# A nanobody against acyl carrier protein

The target was acyl carrier protein from Pseudomonadota.

Target sequence: MELAIAQIKEIVEYALDRELDAFSMAADFYEAYMMDSLGAVALVVEVQKRCDVRIPDERMPQVRTGEQLAAIVAELRGAATLHEVAA

Starting nanobody, numbered sequentially along the chain: QVQLQESGGGLVQPGGSLRLSCAASGSTSSIYVMGWYRQTPGNQRELVATISHRGRTRYADSLKGRFTISRENAENTVYLQMNSLKPEDTAIYYCKYLQFLPRYDVESYWGQGTQVTVSS

Folding the sequences together gives this model.
Amino acid sequence: MELAIAQIKEIVEYALDRELDAFSMAADFYEAYMMDSLGAVALVVEVQKRCDVRIPDERMPQVRTGEQLAAIVAELRGAATLHEVAA
Amino acid sequence: QVQLQESGGGLVQPGGSLRLSCAASGSTSSIYVMGWYRQTPGNQRELVATISHRGRTRYADSLKGRFTISRENAENTVYLQMNSLKPEDTAIYYCKYLQFLPRYDVESYWGQGTQVTVSS
């Protein structure tokens, strides 16, 4: 399952606990949207839930933009698919 | 580097209350999120509640109004007050401590888990 931009926006707005008038897939959540530590945790938890993936905590620095979020989800789902085929 | 001390679980009747506590000590950071997750057999850990170093809180939607997370002002200790407990709240409850370090690094630690059983 690939994430649509609208789904990514919804997850980010959930983590920020507010709506965004303008959403950019390239914008850094902390710099552009003032995401704080609680929001960052909420973001990762919601992504894991909606996308059925596990994001190791050490990968959180690599989940700062919509583009990065989409990429990490694709990476984790790609890795799971390859493991399933090899078994 | 960081040690978590959990307490407060146990057996309680439906409608009862329990208060869980978790204290973080050692090389703690000024920027952190602490929280509680719970797990039943065969399922992934489910977020219950989180609280930041500034005192901001967030709850799982299904648990609003029954559970309250709080922290001690001068210490890295958090509490989960669980009221109106139901049999479906039976689970192992895990404290999690996640801290933010320079250069956007993070470290996280899990507690050993505390059994909460709601049964008549």

All structures and outcomes here came from computation, and none was measured in the laboratory.

## CDR2 and the surface around target Leu38

The first design, S52N + Y104M, ranked better than the start. In the binder's CDR2, Ser52 had rested against target Leu38; the longer asparagine kept that contact and hydrogen-bonded to target Ser37. In CDR3, Tyr104 had only grazed target Pro61 and Arg64, whereas methionine packed against Pro61. Binder Phe100 lost contact with target Met60. Either substitution could have supplied the gain, and both were carried forward.

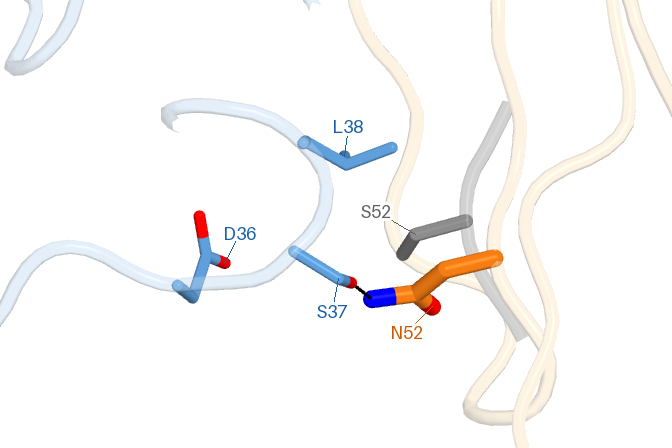
S52N beside target Asp36, Ser37 and Leu38, with the old side chain gray, the new one orange and target residues blue. Dashes in these pictures mark polar contacts in a single prediction; the description keeps to bonds found in a majority of the models.

N52S + R58G ranked far worse than the best design so far, with no reliable binding mode. Binder Arg58 had hydrogen-bonded to the backbone of target Tyr14 and Ala15 and packed against Ala15 and Ala42. Since serine at 52 had been tolerated at the start, losing the arginine was the likelier cause.

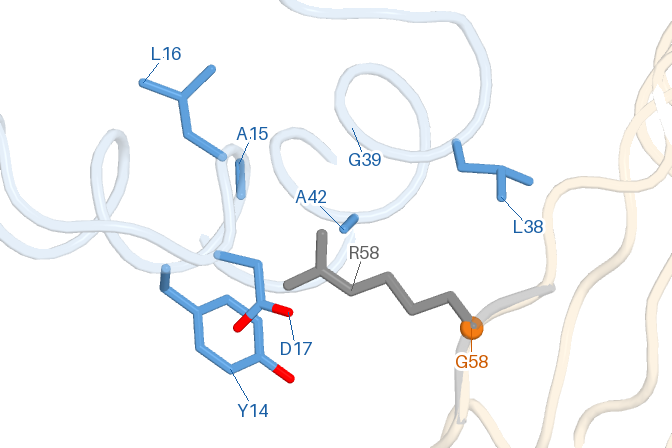
R58G near target Tyr14, Ala15 and Ala42, with the variant laid onto the earlier pose.

N52T alone was far inferior by the score, and the complex could no longer be modelled with confidence. Threonine branches close to the backbone, so it may have crowded target Leu38 while falling short of Ser37.

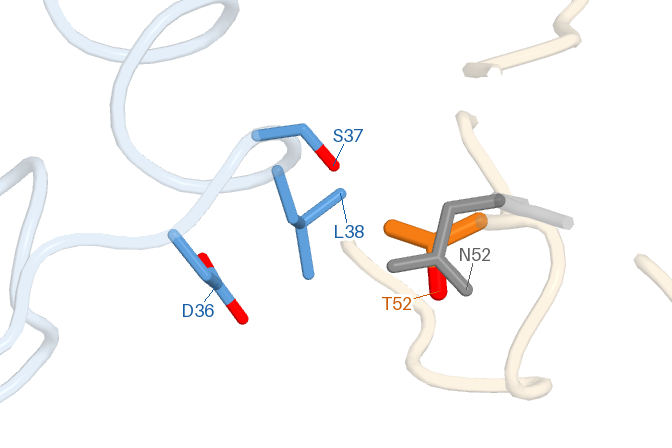
N52T beside target Asp36, Ser37 and Leu38.

R58W + L98R was predicted to weaken binding greatly and gave no dependable pose. Tryptophan lacks the flexible, multiple hydrogen-bond donors that Arg58 offered the target backbone. In CDR3, Leu98 had packed against target Asp57, and the opportunity for a salt bridge there did not rescue the pair.

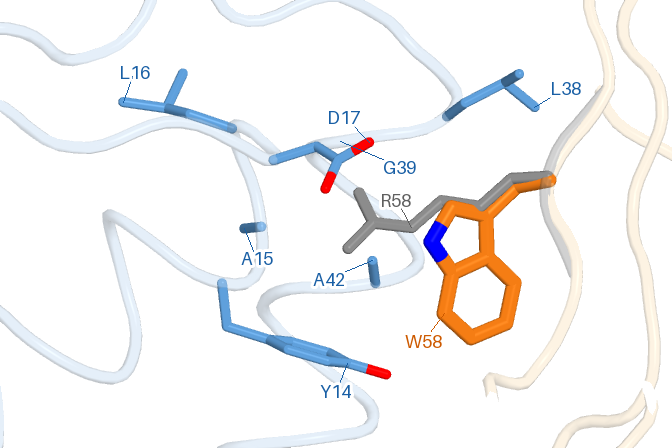
R58W near target Tyr14, Ala15 and Ala42, superimposed on the earlier pose.

## The loops facing target Ser37 and Asp57

F100W + V106Y ranked far worse. Binder Val106 had touched target Asp57 and Pro61, and tyrosine extended this to Glu58 and Met60. But where Phe100 had packed against target Ser37, tryptophan found no stable contact. Broader coverage at one position apparently did not offset the loss at the other.

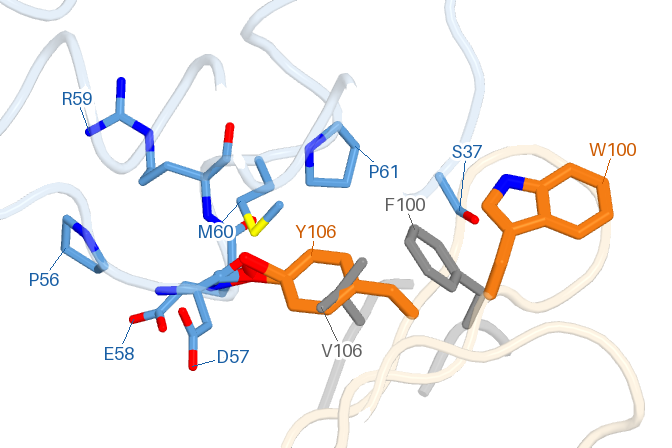
F100W and V106Y with target Ser37, Asp57, Glu58, Met60 and Pro61.

N52D was inferior to the best design so far. Aspartate, nearly the same shape as asparagine, still packed against target Leu38, but it lost the Ser37 hydrogen bond and placed a negative charge near target Asp36, probably causing repulsion. Elsewhere, binder Phe100 regained target Met60, while Leu98 lost target Asp57.

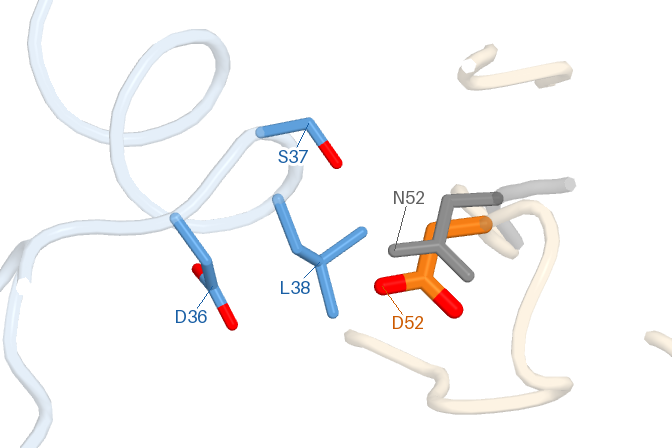
N52D beside target Asp36, Ser37 and Leu38.

With N52L + S108K, predicted binding weakened sharply and no credible pose remained. Leucine could not donate Asn52's hydrogen bond to target Ser37. In CDR3, Ser108 had hydrogen-bonded to target Asp57, and lysine, despite its complementary charge, may have been too long for that spot.

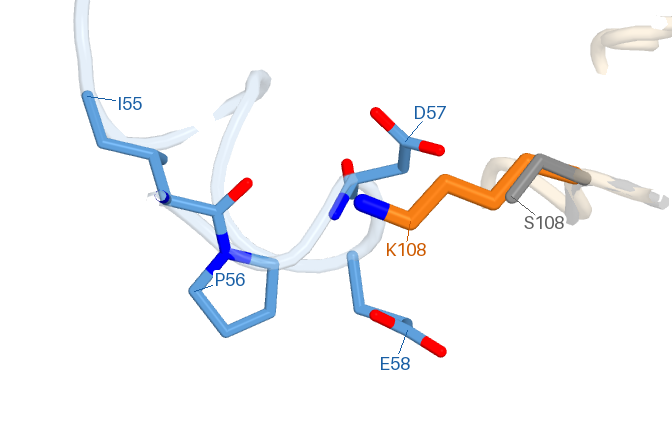
S108K near target Asp57 and Glu58, overlaid on the earlier pose.

## CDR3 near target Pro61, and its neighboring loops

M104D + D105R was superior by the score, and both substitutions were kept. Binder Asp104 packed against target Pro61 as methionine had, and position 105 made no lasting target contact before or after. The contacts did not explain this gain.

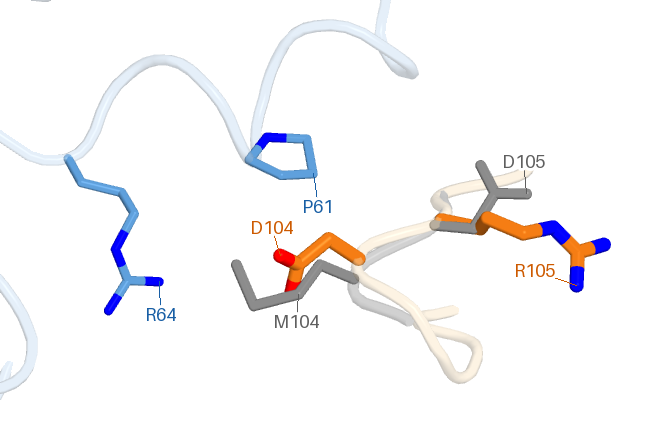
M104D and D105R with target Pro61 and Arg64.

F100I + D104A ranked far below this new best design. Alanine at 104 still touched target Pro61, and binder Arg58 gained contact with target Leu38. However, Phe100 now lay against target Ser37 and Met60, and isoleucine held on to neither. Losing the flat ring was a plausible cause, though losing Asp104 may also have mattered.

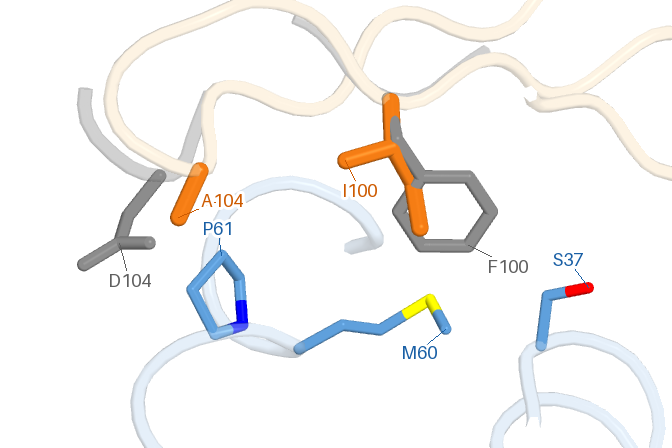
F100I and D104A with target Ser37, Met60 and Pro61.

R58H + F100I was also far inferior, this time without a trustworthy pose. The same ring was removed, and the shorter histidine probably could not reach the backbone of target Tyr14 and Ala15 as arginine had.

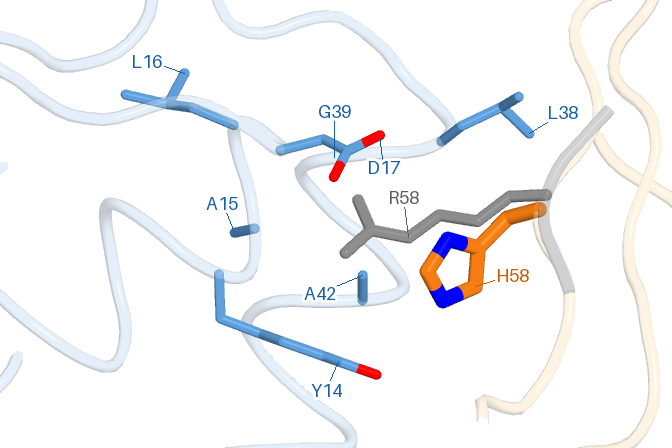
R58H near target Tyr14, Ala15 and Ala42, with the variant placed on the earlier pose.

For V33F + S108Q, the prediction was much weaker binding, with no reliable docking. In CDR1, Val33 had nestled against target Ser37, Leu38 and Val41, where phenylalanine may have been too bulky. Glutamine at 108 could still form hydrogen bonds, but its length may have spoiled serine's close fit to target Asp57.

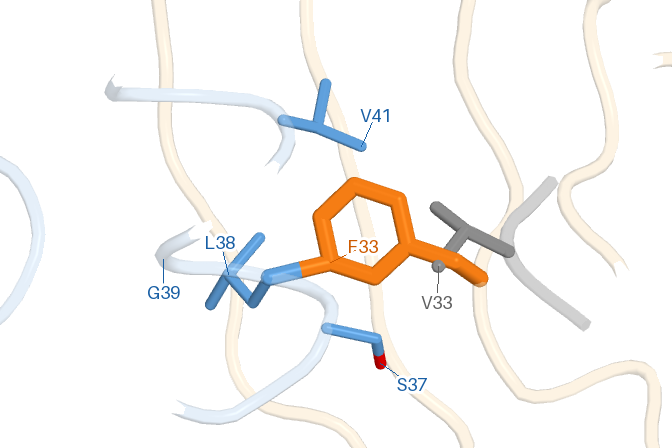
V33F beside target Ser37, Leu38 and Val41.

D104L + V106K ranked far worse, and the nanobody's placement became uncertain. Both original residues had packed against target Pro61, and Val106 against Asp57 too. The pair removed a negative charge and replaced a compact hydrophobic side chain with a long positive one; their effects could not be separated.

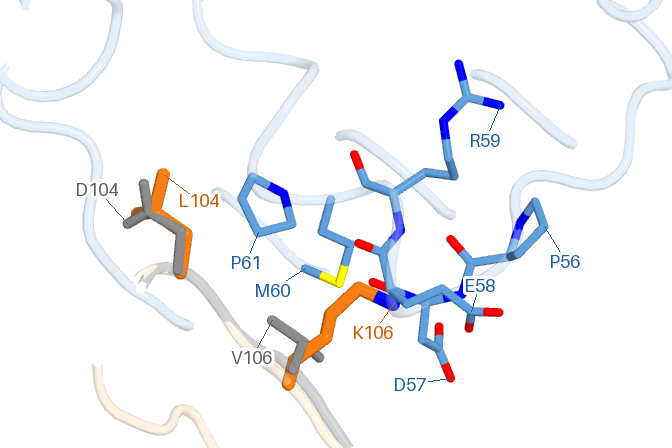
D104L and V106K near target Asp57 and Pro61, laid over the earlier pose.

## Around target Leu38 and Val41

N52F on its own was predicted to weaken binding severely, leaving no convincing complex. The ring could not hydrogen-bond to target Ser37 and was probably too large for the space beside Leu38.

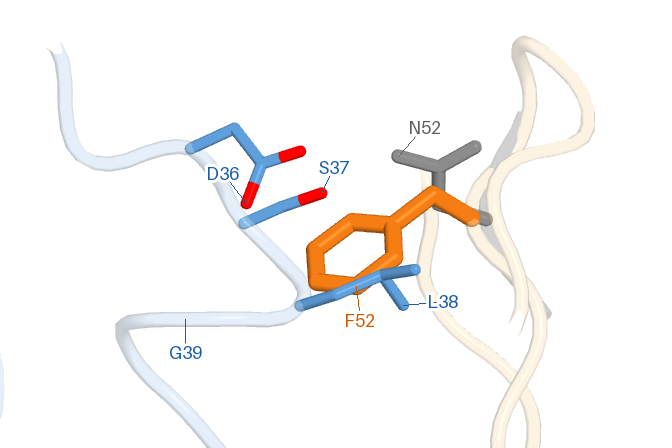
N52F beside target Asp36, Ser37 and Leu38, superimposed on the earlier pose.

I51E + T57P ranked worse. Both CDR2 positions only brushed target Leu38 before and after, so the contacts offered no explanation. A charge at a normally buried position, or proline's backbone constraint, may have disturbed the loop.

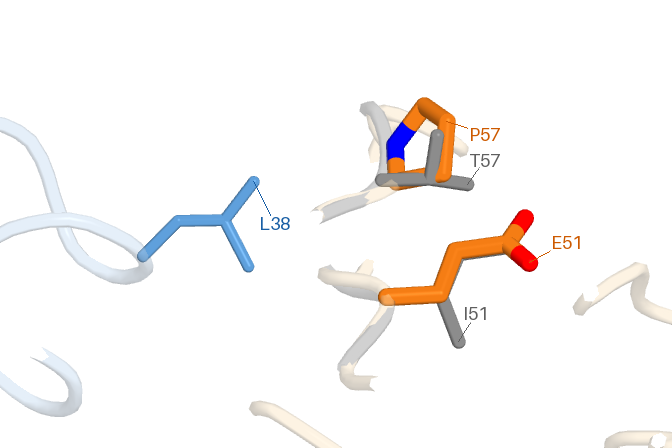
I51E and T57P with target Leu38.

V33T + R58T proved far inferior by the score and yielded no dependable pose. Threonine preserved Val33's shape but put a hydroxyl by hydrophobic target Leu38 and Val41. At 58, it was presumably too short for arginine's backbone hydrogen bonds.

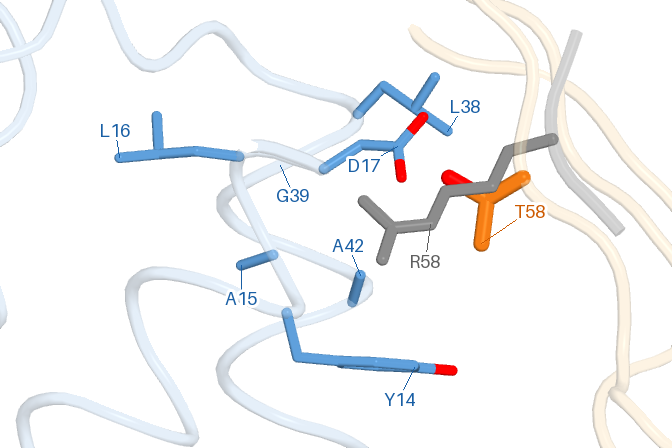
R58T near target Tyr14, Ala15 and Ala42.

L98Y was predicted to strengthen binding and was kept. Binder Leu98 had by then packed against target Asp57 and Met60; tyrosine retained both and reached Val41 as well. Binder Arg58 also gained packing against target Tyr14. The longer aromatic side chain probably helped by bridging two helical stretches of the target.

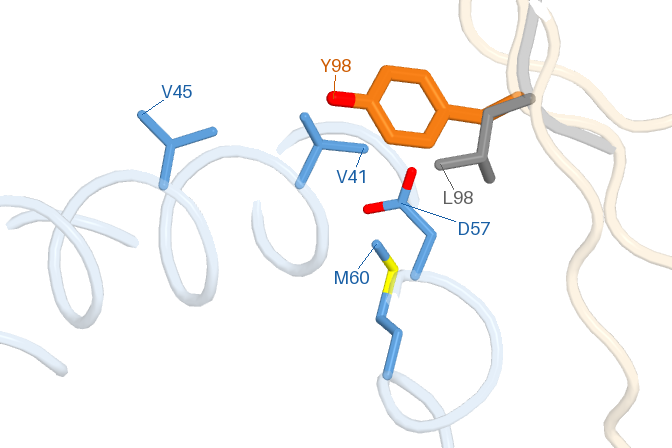
L98Y among target Val41, Val45, Asp57 and Met60.

## What this target wants from a binder

The best design overall carried S52N + L98Y + Y104D + D105R. It ranked far better than the start, and its interface was predicted with confidence.

Final nanobody: QVQLQESGGGLVQPGGSLRLSCAASGSTSSIYVMGWYRQTPGNQRELVATINHRGRTRYADSLKGRFTISRENAENTVYLQMNSLKPEDTAIYYCKYYQFLPRDRVESYWGQGTQVTVSS

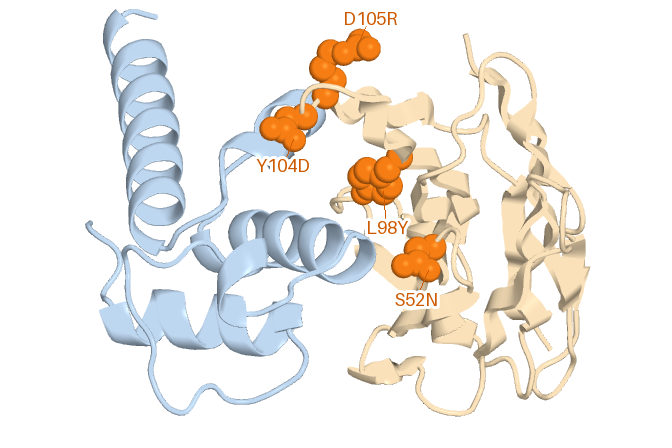
The final complex, with the target pale blue, the binder pale orange and side chains that differ from the start as orange spheres.

The predictions favored hydrophobic cover for the target helix bearing Leu38, Val41 and Val45, supplied by compact Val33 and framework Leu47. They favored aromatic rings in CDR3: Tyr98 across target Val41, Asp57 and Met60, and Phe100 against Ser37 and Met60. Val106 packed against target Asp57 and Pro61, while the preference for the Asp104 and Arg105 pair remained unexplained.

Among polar contacts, the predictions favored a small, neutral, hydrogen-bonding residue at 52, with asparagine reaching target Ser37. Long Arg58 bonded to the backbone of target Tyr14 and Ala15, and small Ser108 to Asp57. Binder Arg56 and Lys96 formed salt bridges with target Asp36 and Asp57, respectively, though neither was varied.

The clearest things to avoid were threonine, phenylalanine or a negative charge at 52. Every design replacing Val33, Arg58, Phe100, Val106 or Ser108 also ranked far worse, although always with a second substitution present. Even near the target's acidic residues, the predictions favored a precise fit over simply adding positive charge.